# An antibody Fv against a gammaproteobacterial glycosyltransferase

The target, a glycosyltransferase from Gammaproteobacteria: MKVALISQNASPGLMIFRKDFIEYLVLAGHDVFLFAIDYSELTRSLVEDMGAIAVDYSLSKTGITPFKDIKDTWLLSRKLKELKVDVTFSFFIKPSIYGTIAAKIASVPRRIAMLEGLGYIHS

The starting Fv, its heavy (H:) and light (L:) chains each numbered sequentially: VH: EVQLEESGPELVRPGTSVKISCKASGYNSTSLHLGWVKQRPGHGFEWIGDIKLKKGTTTNNEKFRGKAILTADTSSSTAYMQLSSLTSEDSAVYFCARFIGSSRIIIYWGQGTSVTVSS VL: DIVLTQAAFSNPVTLGASASISCRSSKSLDNSDGKTSLYWYLQKPGQSPQLLIYQASIRLSGAPDRFSGSGSGTDFTLRISRVEAEDVGVYYCAQSLDLRLTFGGGTKLEIK

Structure prediction before any mutation:
Amino acid sequence: MKVALISQNASPGLMIFRKDFIEYLVLAGHDVFLFAIDYSELTRSLVEDMGAIAVDYSLSKTGITPFKDIKDTWLLSRKLKELKVDVTFSFFIKPSIYGTIAAKIASVPRRIAMLEGLGYIHS
Amino acid sequence: EVQLEESGPELVRPGTSVKISCKASGYNSTSLHLGWVKQRPGHGFEWIGDIKLKKGTTTNNEKFRGKAILTADTSSSTAYMQLSSLTSEDSAVYFCARFIGSSRIIIYWGQGTSVTVSS
Amino acid sequence: DIVLTQAAFSNPVTLGASASISCRSSKSLDNSDGKTSLYWYLQKPGQSPQLLIYQASIRLSGAPDRFSGSGSGTDFTLRISRVEAEDVGVYYCAQSLDLRLTFGGGTKLEIK
Repeated sequence: MKVALISQNASPGLMIFRKDFIEYLVLAGHDVFLFAIDYSELTRSLVEDMGAIAVDYSLSKTGITPFKDIKDTWLLSRKLKELKVDVTFSFFIKPSIYGTIAAKIASVPRRIAMLEGLGYIHS
Repeated sequence: EVQLEESGPELVRPGTSVKISCKASGYNSTSLHLGWVKQRPGHGFEWIGDIKLKKGTTTNNEKFRGKAILTADTSSSTAYMQLSSLTSEDSAVYFCARFIGSSRIIIYWGQGTSVTVSS
Repeated sequence: DIVLTQAAFSNPVTLGASASISCRSSKSLDNSDGKTSLYWYLQKPGQSPQLLIYQASIRLSGAPDRFSGSGSGTDFTLRISRVEAEDVGVYYCAQSLDLRLTFGGGTKLEIK
């Protein structure tokens, strides 16, 4: 399967925190795509060392930017479709909302949102 | 899915060198971490080393220093291993494998390349 | 290097019976994070090895549920319930503690 993990920041701490989940998916034979907005050379290397694929995407952190948010969602949807993603896991509130919308537009069969403090929501 | 295509069997003389190849195909094949494992009957598997295709960075088992040299051609997603000063102890099946670099666990194995050293 | 020791042959079993394969490490494979750097591979006749068990006990989704791994520290066991003809092959334990991959000598599954 092709699995997308959609987050906001590409921090080393968050990657290490999710390392076992990512490695398990890779060992199970899945292509794992980690979407984040602020990859550096270091954080790309960490993703590649886990056997996953770093994918850039855009998501505004600031206030009300409705045209940019629509554009970002559309571009994310196109990337999910191009990669032929089968499952999305979305983390944090804003990536979960826009990631789920983008995944629905791209016709991703399974869409899972990981909302902090609530566990996960399957759609 | 990534697939690994190893070069064909080699029959070589003692004291010579041989270079075998492993081509990765599939999505993102130029960023893979590939490596080599030796299998002889009665000796199990021995890890030789691995290479990051993207940068050519190697990690080598010291046991094979002077015996095995790993190189890569990133544009063709191909890893190479050169074995030098061949002896009968180098007769083995050499598996190319895809590794997780952060934990050095093998995800996929190639079909293996048989190297036979015979006078 | 960390040495993994396996018997060359399993106890013979009939089809449908259970089999156990042991692996002993020269050093504890427990990590400070509570995880165990022990893996199980199967090499069927004429094929390349395949990974069955991750971190001593976690079965990969492609492996049949009749395979289970257990153990910690230095002693590890792979159990196969309801052995089938397709399970014939050599089972290797492997470890990557300190990022130096080593393998056991392999245990051939024998069927009566």

All structures and effects on binding described here are computed by a predictive model, not measured in a laboratory.

## The light-chain edge and the CDR-H3 core

Trial 1 makes the substitutions L:p.Leu60Ile and L:p.Ser61Ile in CDR-L2 of the starting design, our first template (the best design so far). L:Leu60 rests against target Leu27, while L:Ser61 grazes Tyr24 and Ala28 on the same helix; target residues carry no prefix. The pair is predicted to bind far worse and is dropped. No reliable pose emerges, so the cause is uncertain, but two adjacent β-branched residues may strain the loop.

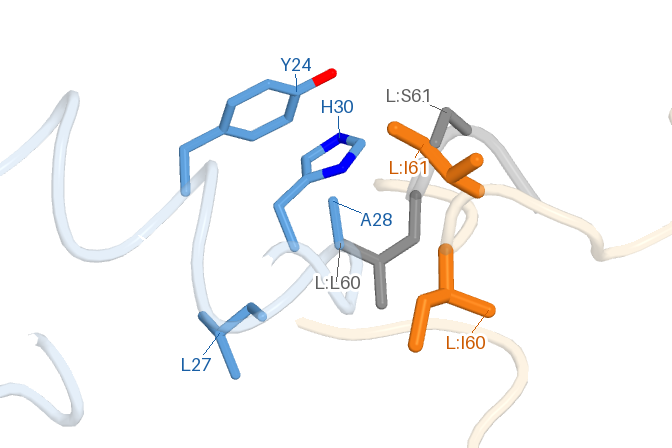
L:p.Leu60Ile and L:p.Ser61Ile near Tyr24, Leu27 and Ala28, with old side chains gray, new ones orange and target residues blue. Here and below, any dashes link polar atoms that lie close in one sampled model; only those that persist from model to model count as bonds in the text.

Trial 2 introduces H:p.Ile100Asp and H:p.Gly101Ser in CDR-H3. H:Ile100 nestles among Glu23, Val26, Leu27 and Met50, and H:Gly101 shares a backbone hydrogen bond with Asp49. The variant scores far below the template. It cannot be placed with confidence, plausibly because a carboxylate is costly to bury among hydrophobic residues flanked by acids.

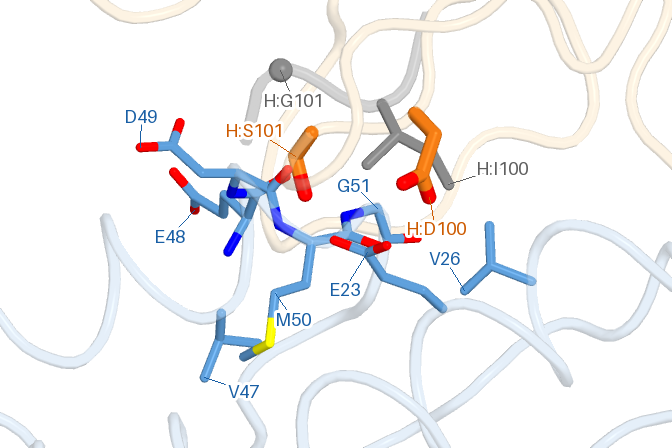
H:p.Ile100Asp and H:p.Gly101Ser laid onto the template's pose, near Glu23, Val26, Asp49 and Met50.

Trial 3 combines H:p.Ser31Thr in CDR-H1 with L:p.Leu60Ser. The original serine brushes Glu48, and the leucine lies against Leu27. Predicted binding is about unchanged, so the template stays. H:Thr31 meets Glu48 more fully and L:Ser61 settles on Ala28, but L:Ser60 hardly reaches Leu27, H:Ile107 leaves Leu27 and L:Ile58 leaves Tyr24. Gains and losses may cancel.

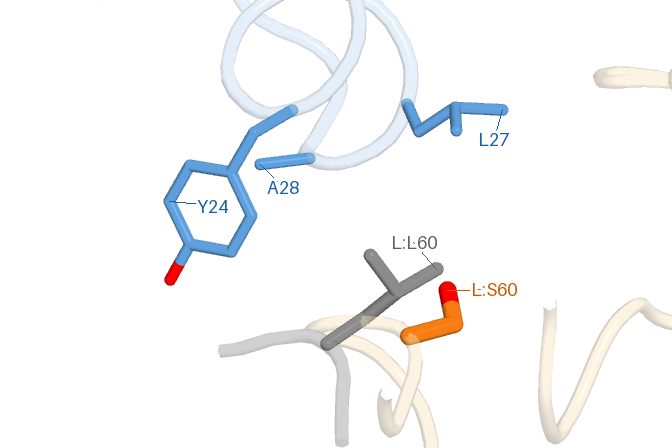
L:p.Leu60Ser beside Tyr24, Leu27 and Ala28.

Trial 4 pairs H:p.Lys55Leu in CDR-H2 with H:p.Ser102Pro in CDR-H3. The lysine forms a salt bridge with Glu41; the serine hydrogen-bonds to Glu23 and, through both backbone and side chain, to the Asp49 backbone. The change is computed to be unfavorable, and its pose is uncertain. Proline has neither a hydroxyl nor an amide hydrogen, and leucine has no charge, so either substitution could be responsible.

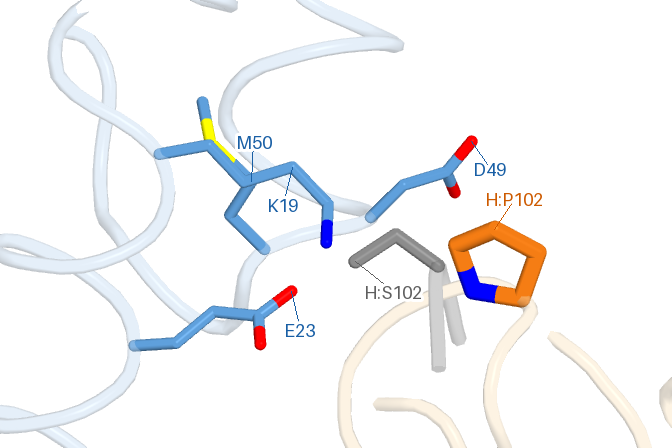
H:p.Ser102Pro laid onto the template's pose, near Glu23, Asp49 and Met50.

Trial 5 makes H:p.Ser103Leu and H:p.Ile105Leu in CDR-H3, where the serine skims Glu23 and the isoleucine leans on Leu27. Together they are predicted to improve binding, and this design becomes the template. H:Leu103 lies along Glu23, while H:Leu105 has no stable contact in this model. H:Ser102 also reaches Met50, and the L:Arg59 backbone hydrogen-bonds to Tyr24. The larger residue at H:103 may cover more of the helix, though the two effects cannot be separated.

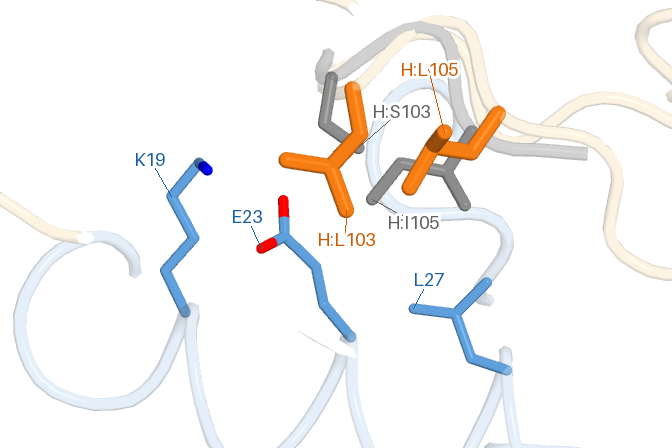
H:p.Ser103Leu and H:p.Ile105Leu with Lys19, Glu23 and Leu27.

## The target's strands and the surface around Asp49

Trial 6 tests H:p.Tyr27Ile in CDR-H1 and H:p.Arg98Leu in CDR-H3. The tyrosine covers a hydrophobic patch of Phe33, Ile53 and Leu83, and the arginine hydrogen-bonds to the Gly51 backbone. This combination is predicted to impair binding and is set aside. Neither new residue holds a contact, and although H:Asn28 gains Asp31 and H:Lys52 gains Glu48, the salt bridge to Glu41 disappears. The shorter side chains probably cannot reach the old partners.

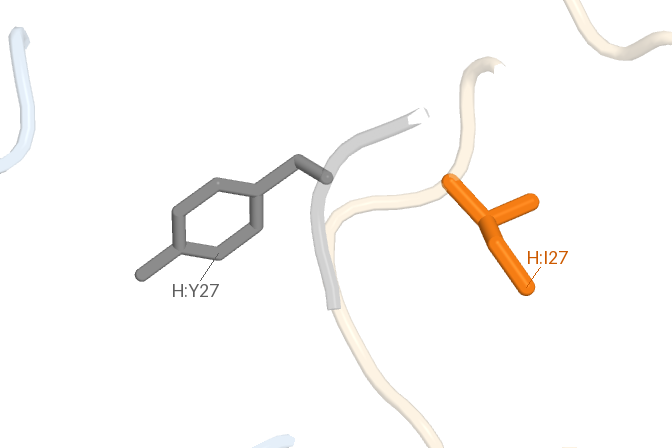
H:p.Tyr27Ile, with the old binder laid onto the new pose.

Trial 7 brings H:p.Gly101Met together with L:p.Leu101Ile in CDR-L3. The glycine bonds backbone to backbone with Asp49, whereas the leucine has no lasting target contact. The design scores above the template and replaces it. H:Met101 keeps the backbone bond and lays its side chain against Asp49; L:Ile101 still has no partner. Nearby, H:His33 hydrogen-bonds to Asp49, H:Ser31 meets Glu48 and H:Leu103 reaches Leu27, while some other CDR-H3 packing is lost. The methionine's added surface is a plausible explanation, but it is not tested alone.

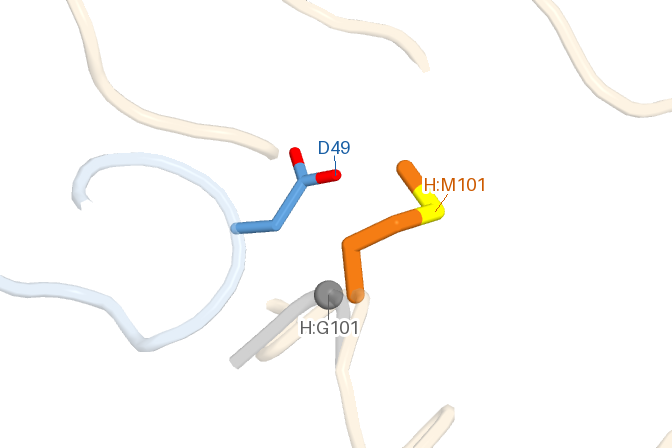
H:p.Gly101Met beside Asp49.

Trial 8 applies H:p.Ile100Gly and, in CDR-L2, L:p.Arg59Glu. In this template the isoleucine sits against Met50, and the arginine just reaches Tyr24. The pair is predicted to diminish binding sharply. With no trustworthy pose, we can only infer that glycine leaves a cavity and loosens CDR-H3, or that extra negative charge suits this acidic surface poorly.

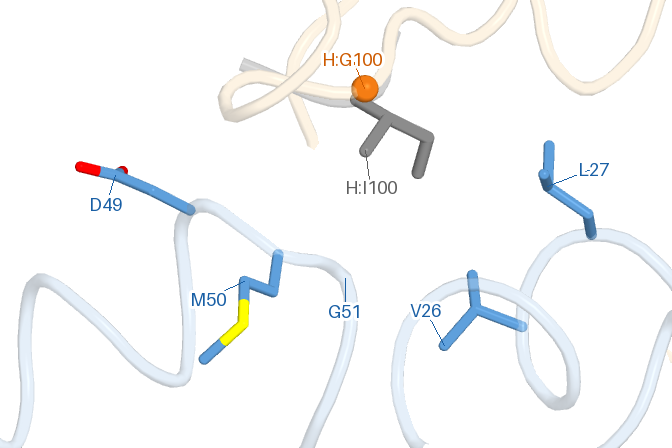
H:p.Ile100Gly with Val26, Leu27 and Met50.

Trial 9 joins H:p.Tyr27Arg to the framework substitution L:p.Tyr54Phe. The first tyrosine contacts Phe33, Ile53 and Leu83, the second Leu27. The result is computed to be roughly neutral, and the template is kept. H:Arg27 retains Leu83 and hydrogen-bonds to the Glu82 backbone, while L:Phe54 still covers Leu27. Unlike isoleucine, arginine seems long enough to trade some packing for a polar contact.

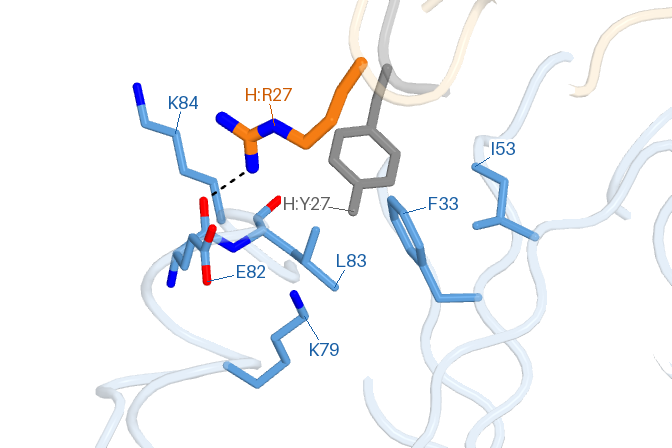
H:p.Tyr27Arg among Phe33, Ile53, Glu82 and Leu83.

## Between Glu23 and Met50

Trial 10 installs H:p.Ile100Trp and H:p.Ser102Tyr. Both original residues touch Met50, and the serine also hydrogen-bonds to Glu23 and Asp49. The variant is predicted to bind much worse. The model finds no convincing placement, suggesting that two large rings do not fit where the loop meets both helices.

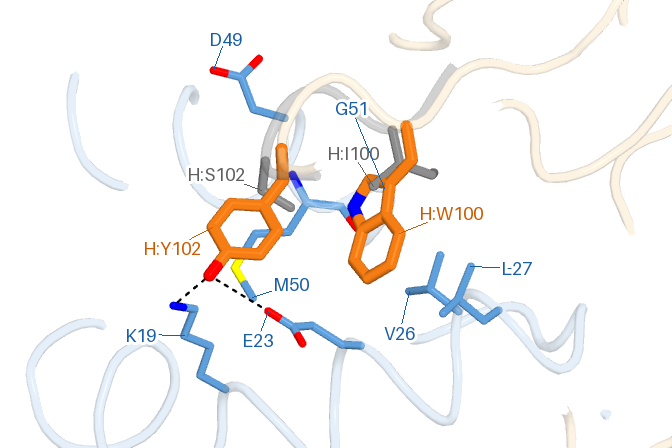
H:p.Ile100Trp and H:p.Ser102Tyr near Glu23, Leu27, Asp49 and Met50.

Trial 11 makes H:p.Ile100Val and H:p.Leu105Tyr. The isoleucine contacts Met50, and in the current template the leucine contacts Leu27. These substitutions are computed to be strongly unfavorable. Both new residues keep those partners, although the H:His33 bond to Asp49 is lost. The contacts do not explain so large a drop.

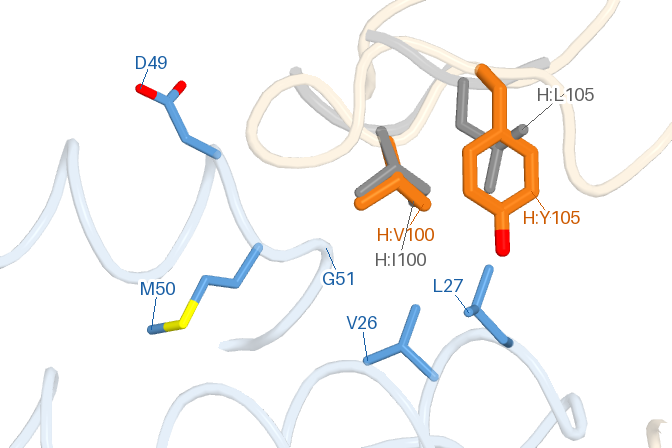
H:p.Ile100Val and H:p.Leu105Tyr with Val26, Leu27 and Met50.

Trial 12 couples H:p.Ser102Gly with L:p.Leu60Phe. The serine links Glu23, Asp49 and Met50, while the leucine now only grazes Leu27. The design scores far below the template. H:Gly102 keeps just the backbone bond to Asp49. L:Phe60 presses on Leu27 and L:Ser61 bonds to the Ala28 backbone, but H:Ile107 loses Leu27 and H:His33 exchanges its hydrogen bond for packing. Losing the serine's hydroxyl may outweigh the light-chain gains.

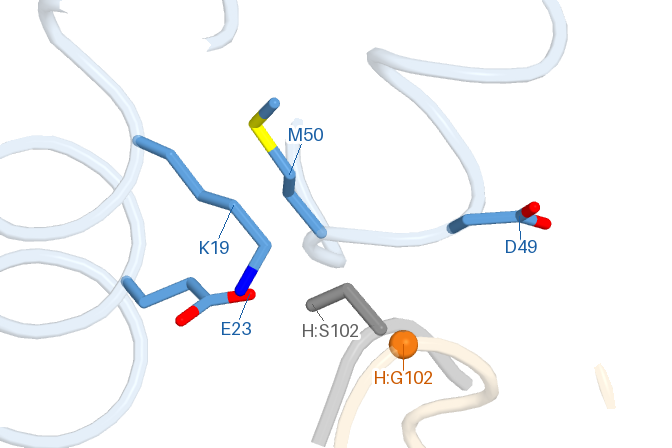
H:p.Ser102Gly near Glu23, Asp49 and Met50.

## Around Glu48, Tyr24 and Leu27

Trial 13 tries H:p.Ser31Asn and L:p.Ser61Val. H:Ser31 touches and hydrogen-bonds to Glu48, and L:Ser61 lightly contacts Tyr24 and Ala28. The variant scores about level with the template and is not adopted. L:Val61 fits more closely against both partners, but H:Asn31 only skims Glu48 and H:His33 loses its hydrogen bond to Asp49. Added hydrophobic contact perhaps offsets the polar losses.

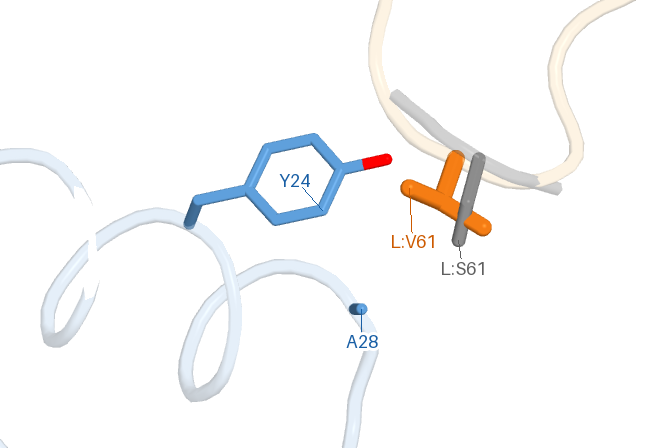
L:p.Ser61Val beside Tyr24 and Ala28.

Trial 14 introduces H:p.Ser102His and L:p.Tyr54Trp, replacing the serine that links Glu23, Asp49 and Met50 and the tyrosine on Leu27. The pair is predicted to impair binding. H:His102 keeps all three partners but lacks the side-chain bond to the Asp49 backbone, and L:Trp54 spreads over Glu23, Tyr24 and Leu27. The missing bond or the extra bulk may cost more than the wider contact returns.

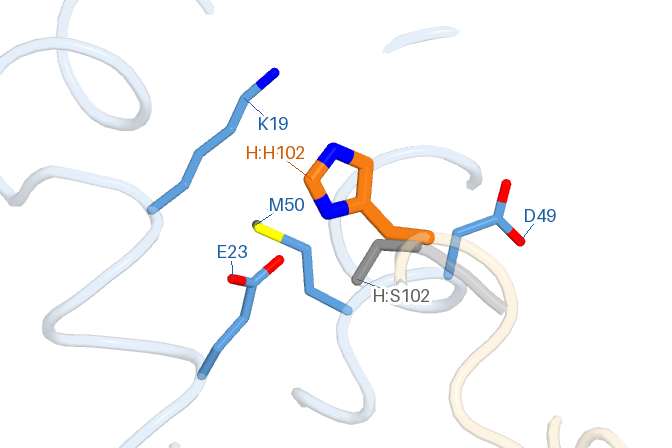
H:p.Ser102His with Lys19, Glu23, Asp49 and Met50.

Trial 15 makes one substitution, H:p.Ile107Ala, at a CDR-H3 residue lying against Leu27. It is predicted to boost binding and enters the template. The alanine scarcely reaches Leu27, while the L:Ser61 backbone gains a hydrogen bond to Tyr24. Here the credit is unambiguous, though the mechanism is an inference: less bulk may let the target helix settle against CDR-L2.

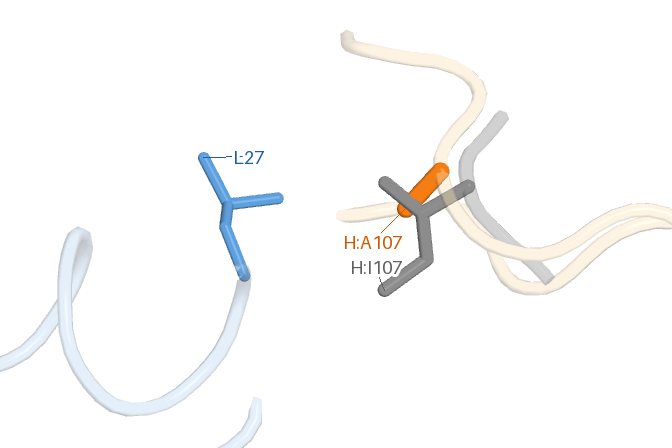
H:p.Ile107Ala beside Leu27.

Trial 16 tests H:p.Ser31Thr alone, where the serine rests on Glu48. Predicted binding is essentially the same, and the template stands. Threonine makes the same contact, so its extra methyl group apparently adds little.

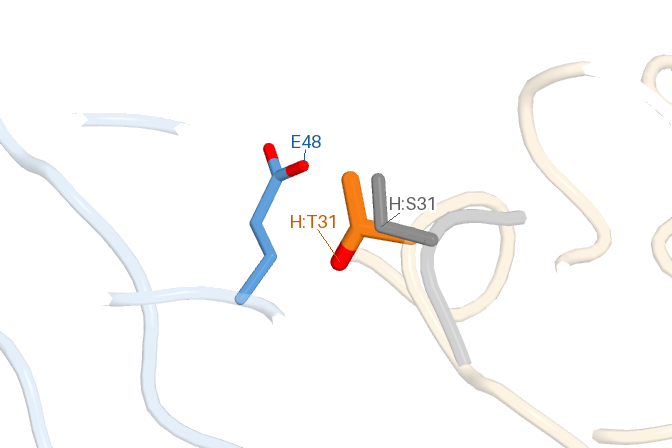
H:p.Ser31Thr beside Glu48.

## The interface as a whole

The best design is that of trial 15, carrying H:p.Gly101Met, H:p.Ser103Leu, H:p.Ile105Leu, H:p.Ile107Ala and L:p.Leu101Ile. It is predicted to bind far better than the start, with moderate confidence in the modelled interface.

Its sequence: VH: EVQLEESGPELVRPGTSVKISCKASGYNSTSLHLGWVKQRPGHGFEWIGDIKLKKGTTTNNEKFRGKAILTADTSSSTAYMQLSSLTSEDSAVYFCARFIMSLRLIAYWGQGTSVTVSS VL: DIVLTQAAFSNPVTLGASASISCRSSKSLDNSDGKTSLYWYLQKPGQSPQLLIYQASIRLSGAPDRFSGSGSGTDFTLRISRVEAEDVGVYYCAQSLDLRITFGGGTKLEIK

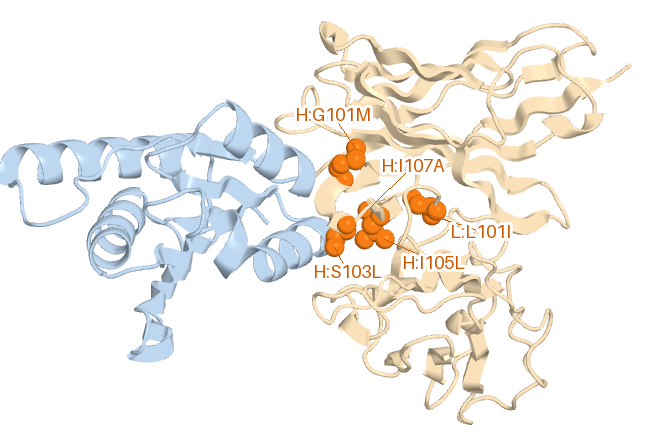
The whole complex, with the target pale blue, the binder pale orange and side chains that differ from the start as orange spheres.

The predictions favor a CDR-H3 that bridges the target helices bearing Glu23 and Asp49. At its center are isoleucine at H:100, against Met50, and a small hydrogen-bonding serine at H:102. Every variant altering either fares worse, even with valine at H:100, although each also carries a second substitution. Around them, the favored design has flexible nonpolar side chains: methionine at H:101 over Asp49, and leucines at H:103 and H:105 over Leu27. At H:107, alanine is preferred to isoleucine.

On the flanks, H:Tyr27 covers Phe33, Ile53 and Leu83, H:Arg98 bonds to Gly51, and L:Tyr54, L:Ile58 and L:Leu60 give Tyr24 and Leu27 a hydrophobic surface. H:Lys52, H:Lys54 and L:Lys35 pair with Asp49, Glu48 and Asp20, respectively, while H:31 accepts several small polar residues. The predictions argue against shortening H:27 and H:98 together, placing isoleucines at both L:60 and L:61, or putting acid, proline, glycine or large rings into the core formed by H:100 and H:102.